Target, the UPF0122 protein DFQ01_103270 from Paenibacillus (possibly a single domain of it): MTSAHTDALEKTNRMNMLFDFYEPLLTDKQRTFLMQYFIEDFTLGEIAAEVGISRQAVYEHIKRAETVLENYEAKLGLLSRHSALRNAMDELETQIATMPQDGTHTSKLMQIAESLRQAEQARNK

Starting minibinder, 64 residues: PPPLSPPLLAALAGMSPEERARELKRREIFSQLTEEELRLIREAAGEDEDAIKEISAKRREAQQ

Predicted starting complex, target first:
């Protein structure tokens, strides 16, 4: 996979995560363009045909909507905070996994870690 | 939680189930925003007047 392909996948993954956090704050127009392009995987040409505008106009709407998502993240930091908490929970689970296997205590610690992960996921909905 | 207002009930009547769920979630979020959160959201919208108008409208509707 080339560097350009890796960058595109990372961009798409980031936009999907930002969309999940900030969709309620988007205008209906912004939401629709981002949904079609990043979530439903329509091409610029398909979106242009559907909406009845040029491919370049679709591209410009999408880039503007991406900028709006990044501005929300710059001010609110919800994705960054979620990522930091998730990384900490992953490290916790890794440390528990390196502990001597005590069937009762090790299992209980893993259940506690899973409960924390589920609580974090519920908070971000 | 506030009861559904007659204007909201009328708007929801014309929506699909998915649209209704999204609209109710949106109203819940906007009703719970603090003034500092609203300020940050408006700052993030910047000079996009359509976005600012929609944010303000959604806040007013959520407070009905």
């Amino acid at each position: 996979m080339t560097s350009a392909h890796t960058d595109a996948l990372e961009k798409t993954n980031r936009m999907n995560m930002l969309f999940d956090f900030y969709e309620p704050l988007l205008t209906d127009k912004q939401r629709t363009f981002l949904m079609q392009y990043f979530i439903e995987d329509f091409t610029l040409g398909e979106i242009a045909a559907e909406v009845g505008i040029s491919r370049q106009a679709v591209y410009e709407h999408i880039k503007r909507a991406e900028t709006v998502l990044e501005n929300y993240e710059a001010k609110l930091g919800l994705l960054s905070r979620h990522s930091a908490l998730r990384n900490a929970m992953d490290e916790l689970e890794t440390q528990i996994a390196t502990m001597p296997q005590d069937g009762t205590h090790t299992s209980k610690l893993m259940q506690i870690a899973e409960s924390l992960r589920q609580a974090e996921q519920a908070r971000n909905k | 939680p506030p009861p559904l207002s007659p204007p909201l009930l009328a708007a929801l009547a014309g929506m699909s189930p998915e649209e209704r769920a999204r609209e109710l979630k949106r109203r819940e979020i906007f009703s719970q925003l603090t003034e500092e959160e609203l300020r940050l959201i408006r700052e993030a919208a910047g000079e996009d007047e359509d976005a600012i108008k929609e944010i303000s409208a959604k806040r007013r509707e959520a407070q009905q």

The structures and outcomes described here are all computed predictions, and none has been checked in an experiment.

The site had two parts. In the first, target P24 and L25 offered a nonpolar surface to binder I29 and F30 on helix 2, with polar contacts around it. Binder R26 formed a salt bridge with target D28, binder K58 hydrogen-bonded to the backbone of target P24 and L26, and binder D48 hydrogen-bonded to target Q30. Binder R22 lay against target R31, and binder E54 against target T27.

The second part, target N71, Y72, K75 and L76, faced binder L40, I41, E43 and A44 on helix 3. Each round below began from the parent, meaning the best design up to that point.

## Round 1: L33F

L33F, in the binder loop after helix 2, ranked worse than the parent. The leucine had no consistent contact with the target, and the variant could not be placed with confidence, so the contacts don't explain the loss. L33 stayed.

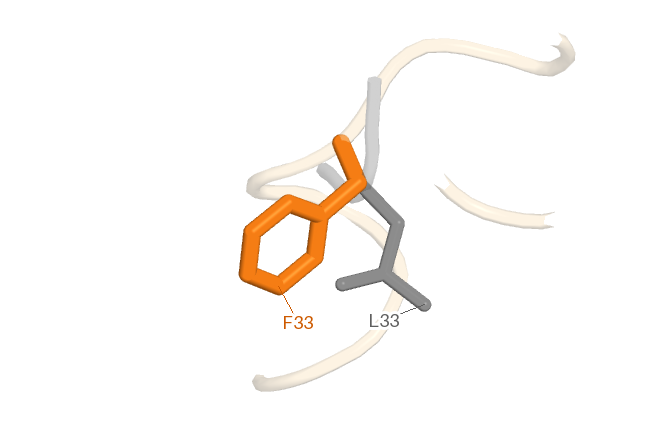
L33F overlaid on the parent's pose, with the old side chain gray and the new one orange; target residues, blue in these close-ups, are too distant to appear. Dashes in these pictures mark polar contacts in a single prediction; the text goes by what most predictions agree on, which may be fewer bonds.

## Round 2: A44L

With A44L, on helix 3, the design came out behind in the prediction. The alanine had nestled against target N71 and Y72, with a backbone hydrogen bond to N71. The leucine variant had no reliable binding pose, possibly because a branched side chain needs more room than this close approach allows.

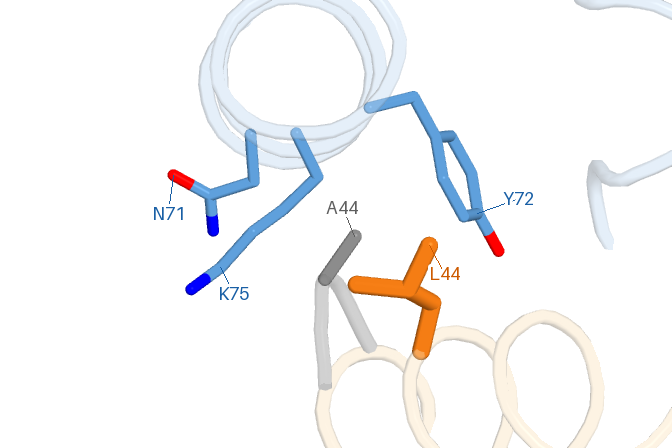
A44L superimposed on the parent's pose, beside target N71, Y72 and K75.

## Round 3: A44N

A44N also ranked worse. An amide could in principle hydrogen-bond with target N71, but the alanine's snug fit again gave way to an uncertain pose. Since a polar and a nonpolar replacement both lost, size is the likelier problem, and A44 was kept.

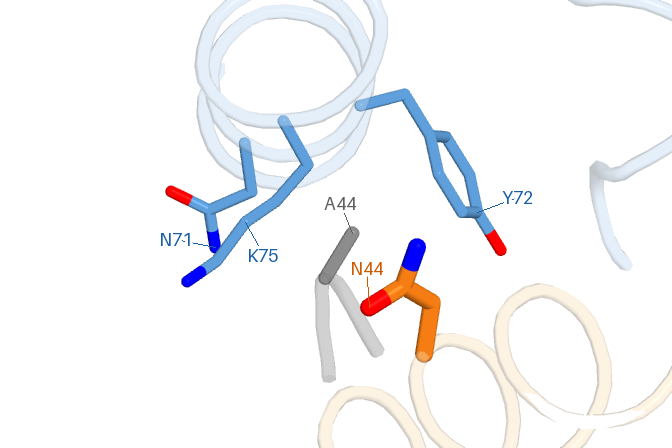
A44N overlaid on the parent's pose, with target N71, Y72 and K75.

## Round 4: E43Y

The modelled interaction got weaker with E43Y on helix 3. The glutamate had formed a salt bridge with target K75, which a neutral tyrosine cannot reproduce. Losing that charge pair is a plausible cause, although the variant's placement was too doubtful to show what the ring did.

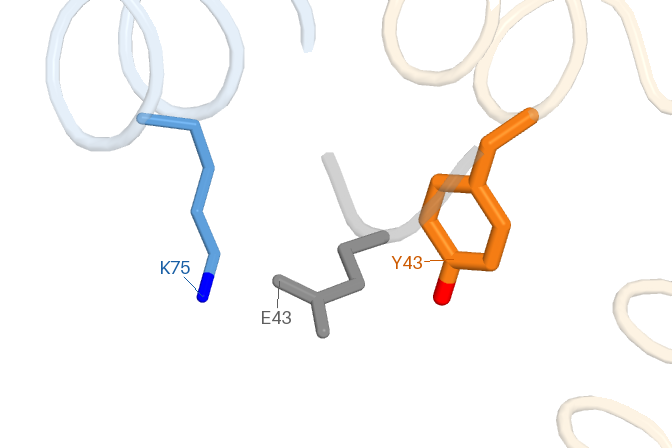
E43Y laid over the parent's pose, next to target K75.

## Round 5: R42H

R42H, also on helix 3, was expected to give a weaker binder. The arginine had no lasting target contact and the variant no dependable pose, leaving the result unexplained at the interface. Histidine's lower helix propensity is one guess.

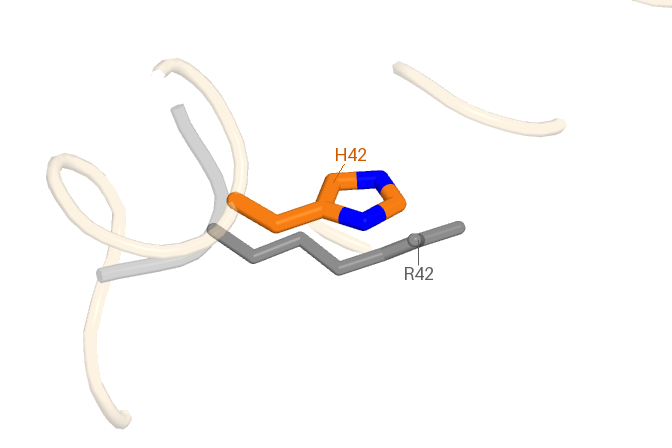
R42H, with no target residue near enough to draw.

## Round 6: D48S

The loop mutation D48S fell behind the parent in the prediction. The aspartate had hydrogen-bonded to target Q30, whereas the serine variant had no well-defined position on the target. Serine is shorter and uncharged, so it may have been unable to keep that bond.

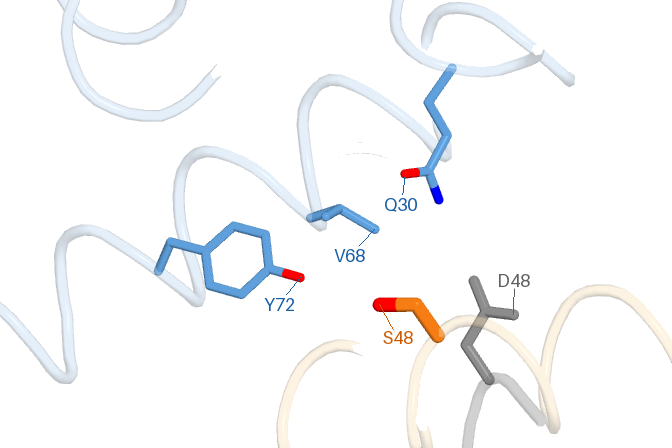
D48S on the parent's pose, with target Q30, V68 and Y72.

## Round 7: T34S

T34S left the ranking about where it was. Neither threonine nor serine at this binder loop position made steady contact with the target, so the lost methyl group probably had little to do there. The starting design remained the parent.

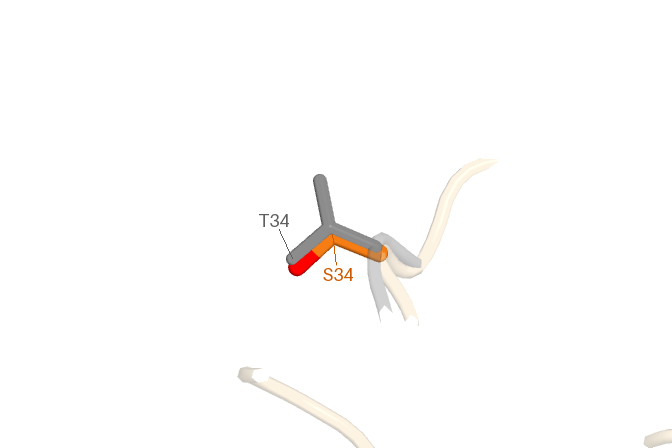
T34S, with no target residue within drawing distance.

## Round 8: F30Q

F30Q, on helix 2, weakened the modelled interaction. The phenylalanine ring had rested on target L25, and no trustworthy pose emerged with glutamine. A polar amide is presumably a poor partner for that leucine surface, and the mutation was dropped.

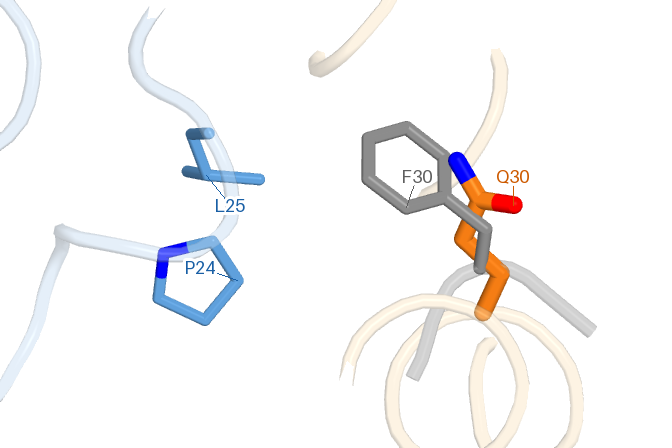
F30Q superimposed on the parent's pose, with target P24 and L25.

## Round 9: I29V

I29V came out ahead in the prediction and became the new parent. Both side chains packed against target P24 from helix 2, so the contacts give no clear reason for the gain. Valine keeps the β-branched, nonpolar character with one carbon fewer, and may simply fit the proline ring more comfortably.

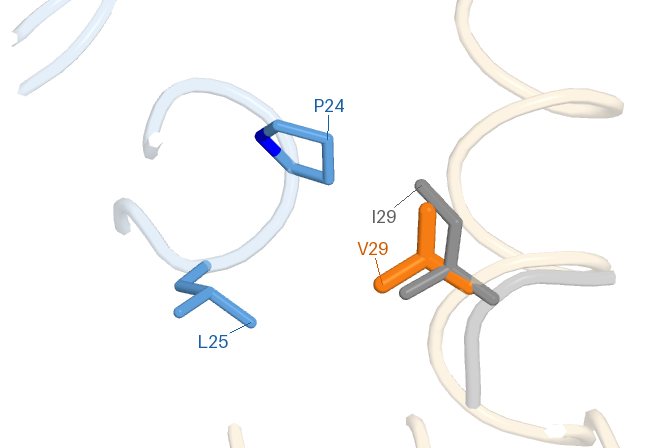
I29V beside target P24 and L25.

## Round 10: R22E

R22E, on helix 2, ranked far worse and was discarded. The arginine had sat close to the like charge of target R31, which makes a charge reversal look attractive on paper. However, it had also packed against R31, and the glutamate variant could not be placed reliably. Arginines can stack on each other, so that packing may have mattered. Glutamate might also have been repelled by target E23 and D28.

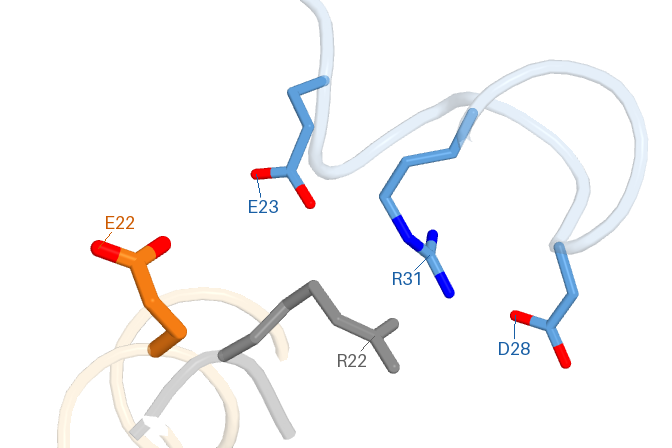
R22E with target E23, D28 and R31.

## Round 11: A45L

A45L, on helix 3, made the modelled interaction much stronger. The alanine had only grazed target Y72, while leucine packed against both Y72 and V68 of the target. Elsewhere, binder K58 gained a salt bridge with target D28. The larger side chain probably filled unused space over a nonpolar patch, room that neighbouring position 44 seemed to lack. The parent now carried I29V+A45L.

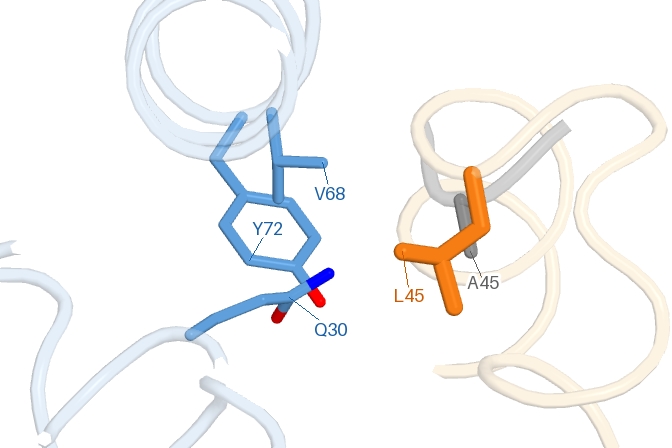
A45L among target Q30, V68 and Y72.

## Round 12: K58R

With K58R on helix 4, the design was expected to be a stronger binder, and the mutation was carried forward. In the parent, the lysine had the salt bridge with target D28 but no longer its original backbone hydrogen bonds. Arginine kept the bridge and also bonded to the backbone of target P24 and L26. Its broad guanidinium group likely lets it serve several acceptors at once. Binder R26 also regained its salt bridge with D28, which may have contributed.

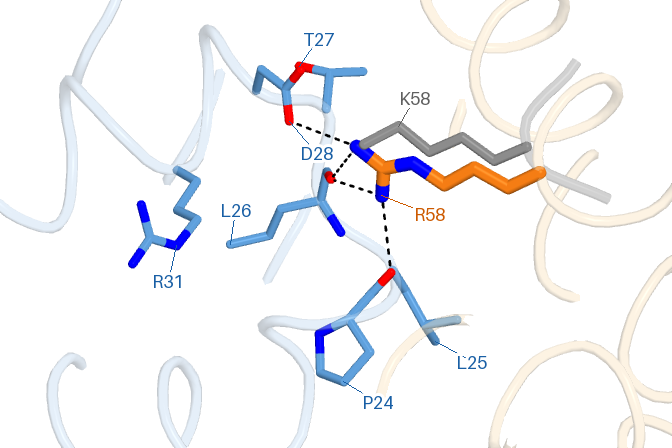
K58R with target P24, L25, L26, T27, D28 and R31.

## Round 13: F30V

F30V came out far behind in the prediction. Where phenylalanine had covered target L25, valine only brushed that residue and target P24. New packing appeared elsewhere, with binder R26, L33 and E43 meeting target P24, L25 and K75 respectively, while binder R22 lost its packing on target R31. Together with F30Q, this suggests that the position needs bulk as well as nonpolar character.

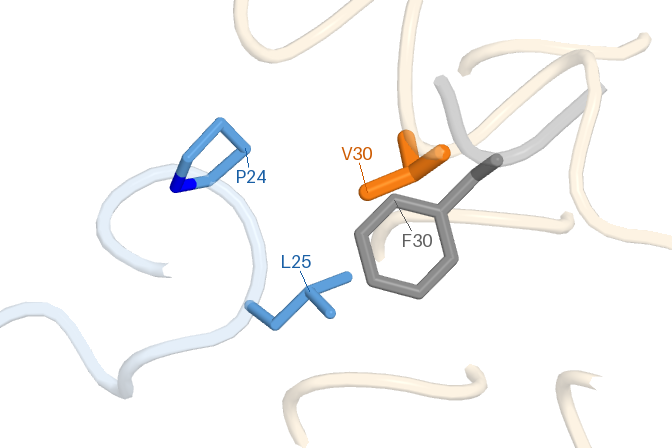
F30V next to target P24 and L25.

## Round 14: K25R

The helix 2 mutation K25R ranked about level with the parent. The lysine had made only glancing contact with target P24 and K125. Arginine formed a salt bridge with target E23, hydrogen-bonded to the backbone of target D20 and leaned on P24. The cost of desolvating and ordering a flexible side chain may have cancelled these additions, and the binder kept K25.

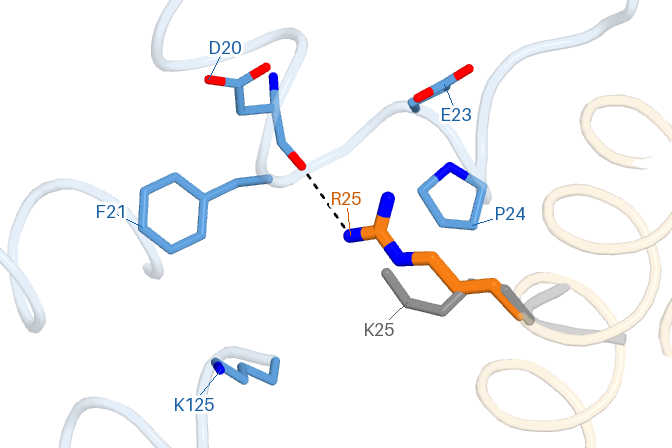
K25R with target D20, F21, E23, P24 and K125.

## Round 15: R26L

The modelled interaction became far weaker with R26L on helix 2. Leucine cannot replace the arginine's salt bridge with target D28, and the variant had no convincing pose. Binder R58 apparently could not hold this acidic spot alone, and R26 stayed.

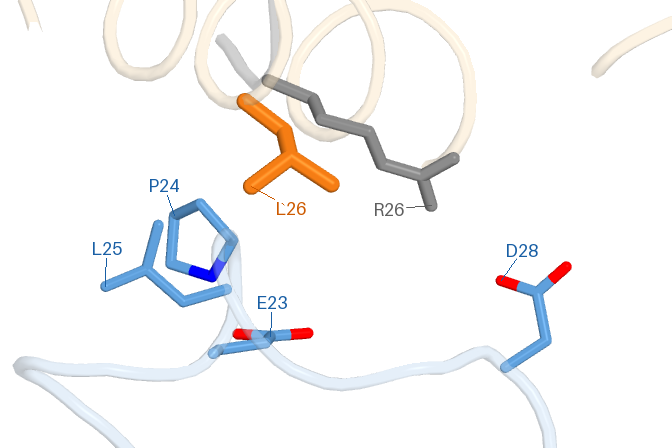
R26L overlaid on the parent's pose, with target E23, P24, L25 and D28.

## Round 16: L45I

L45I finished roughly even in the prediction and was not adopted. Isoleucine kept the packing on target Y72 but not on target V68, while binder E43 gained packing against target K75. The position seems to accept either shape of large aliphatic side chain.

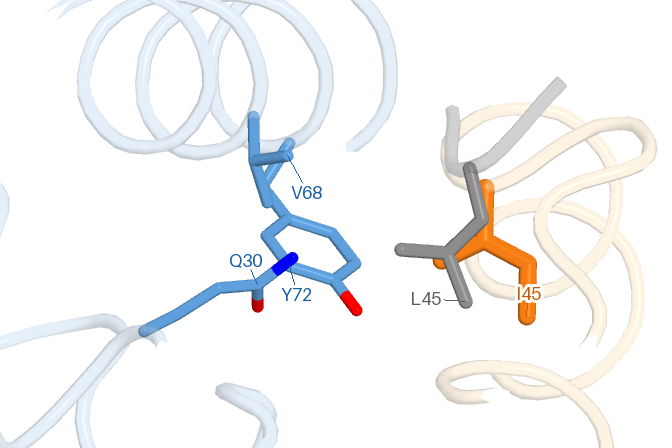
L45I beside target Q30, V68 and Y72.

## The final design and what the target wants

The best design was I29V+A45L+K58R, which ranked far better than the start and had a confidently predicted interface.

Final sequence: PPPLSPPLLAALAGMSPEERARELKRREVFSQLTEEELRLIREALGEDEDAIKEISARRREAQQ

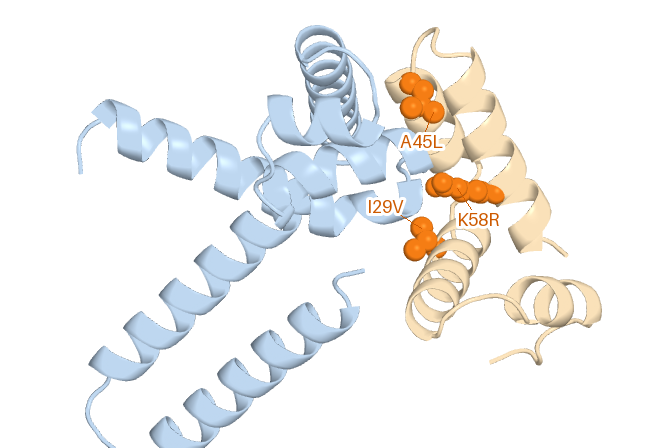
The whole final complex, with the target pale blue, the binder pale orange and the side chains changed from the start as orange spheres.

The predictions favor a nonpolar core sized position by position. On helix 2, that means a compact valine at binder 29 against target P24 and a large hydrophobic side chain, here phenylalanine, at binder 30 against target L25. On helix 3, they favor alanine at 44 beside target N71, and leucine or isoleucine at 45 to reach target Y72. Binder L40, I41 and I55 complete the packing, though they were never varied.

Around that core, the models prefer arginines at binder 26 and 58 facing target D28, the latter also reaching the target backbone, and glutamate at binder 43 facing target K75. They argue against enlarging binder A44, making F30 smaller or polar, removing the charge of R26, E43 or D48, and reversing R22 just because a like charge is close. Positions without steady contacts deserve care too, since L33F and R42H both ranked worse.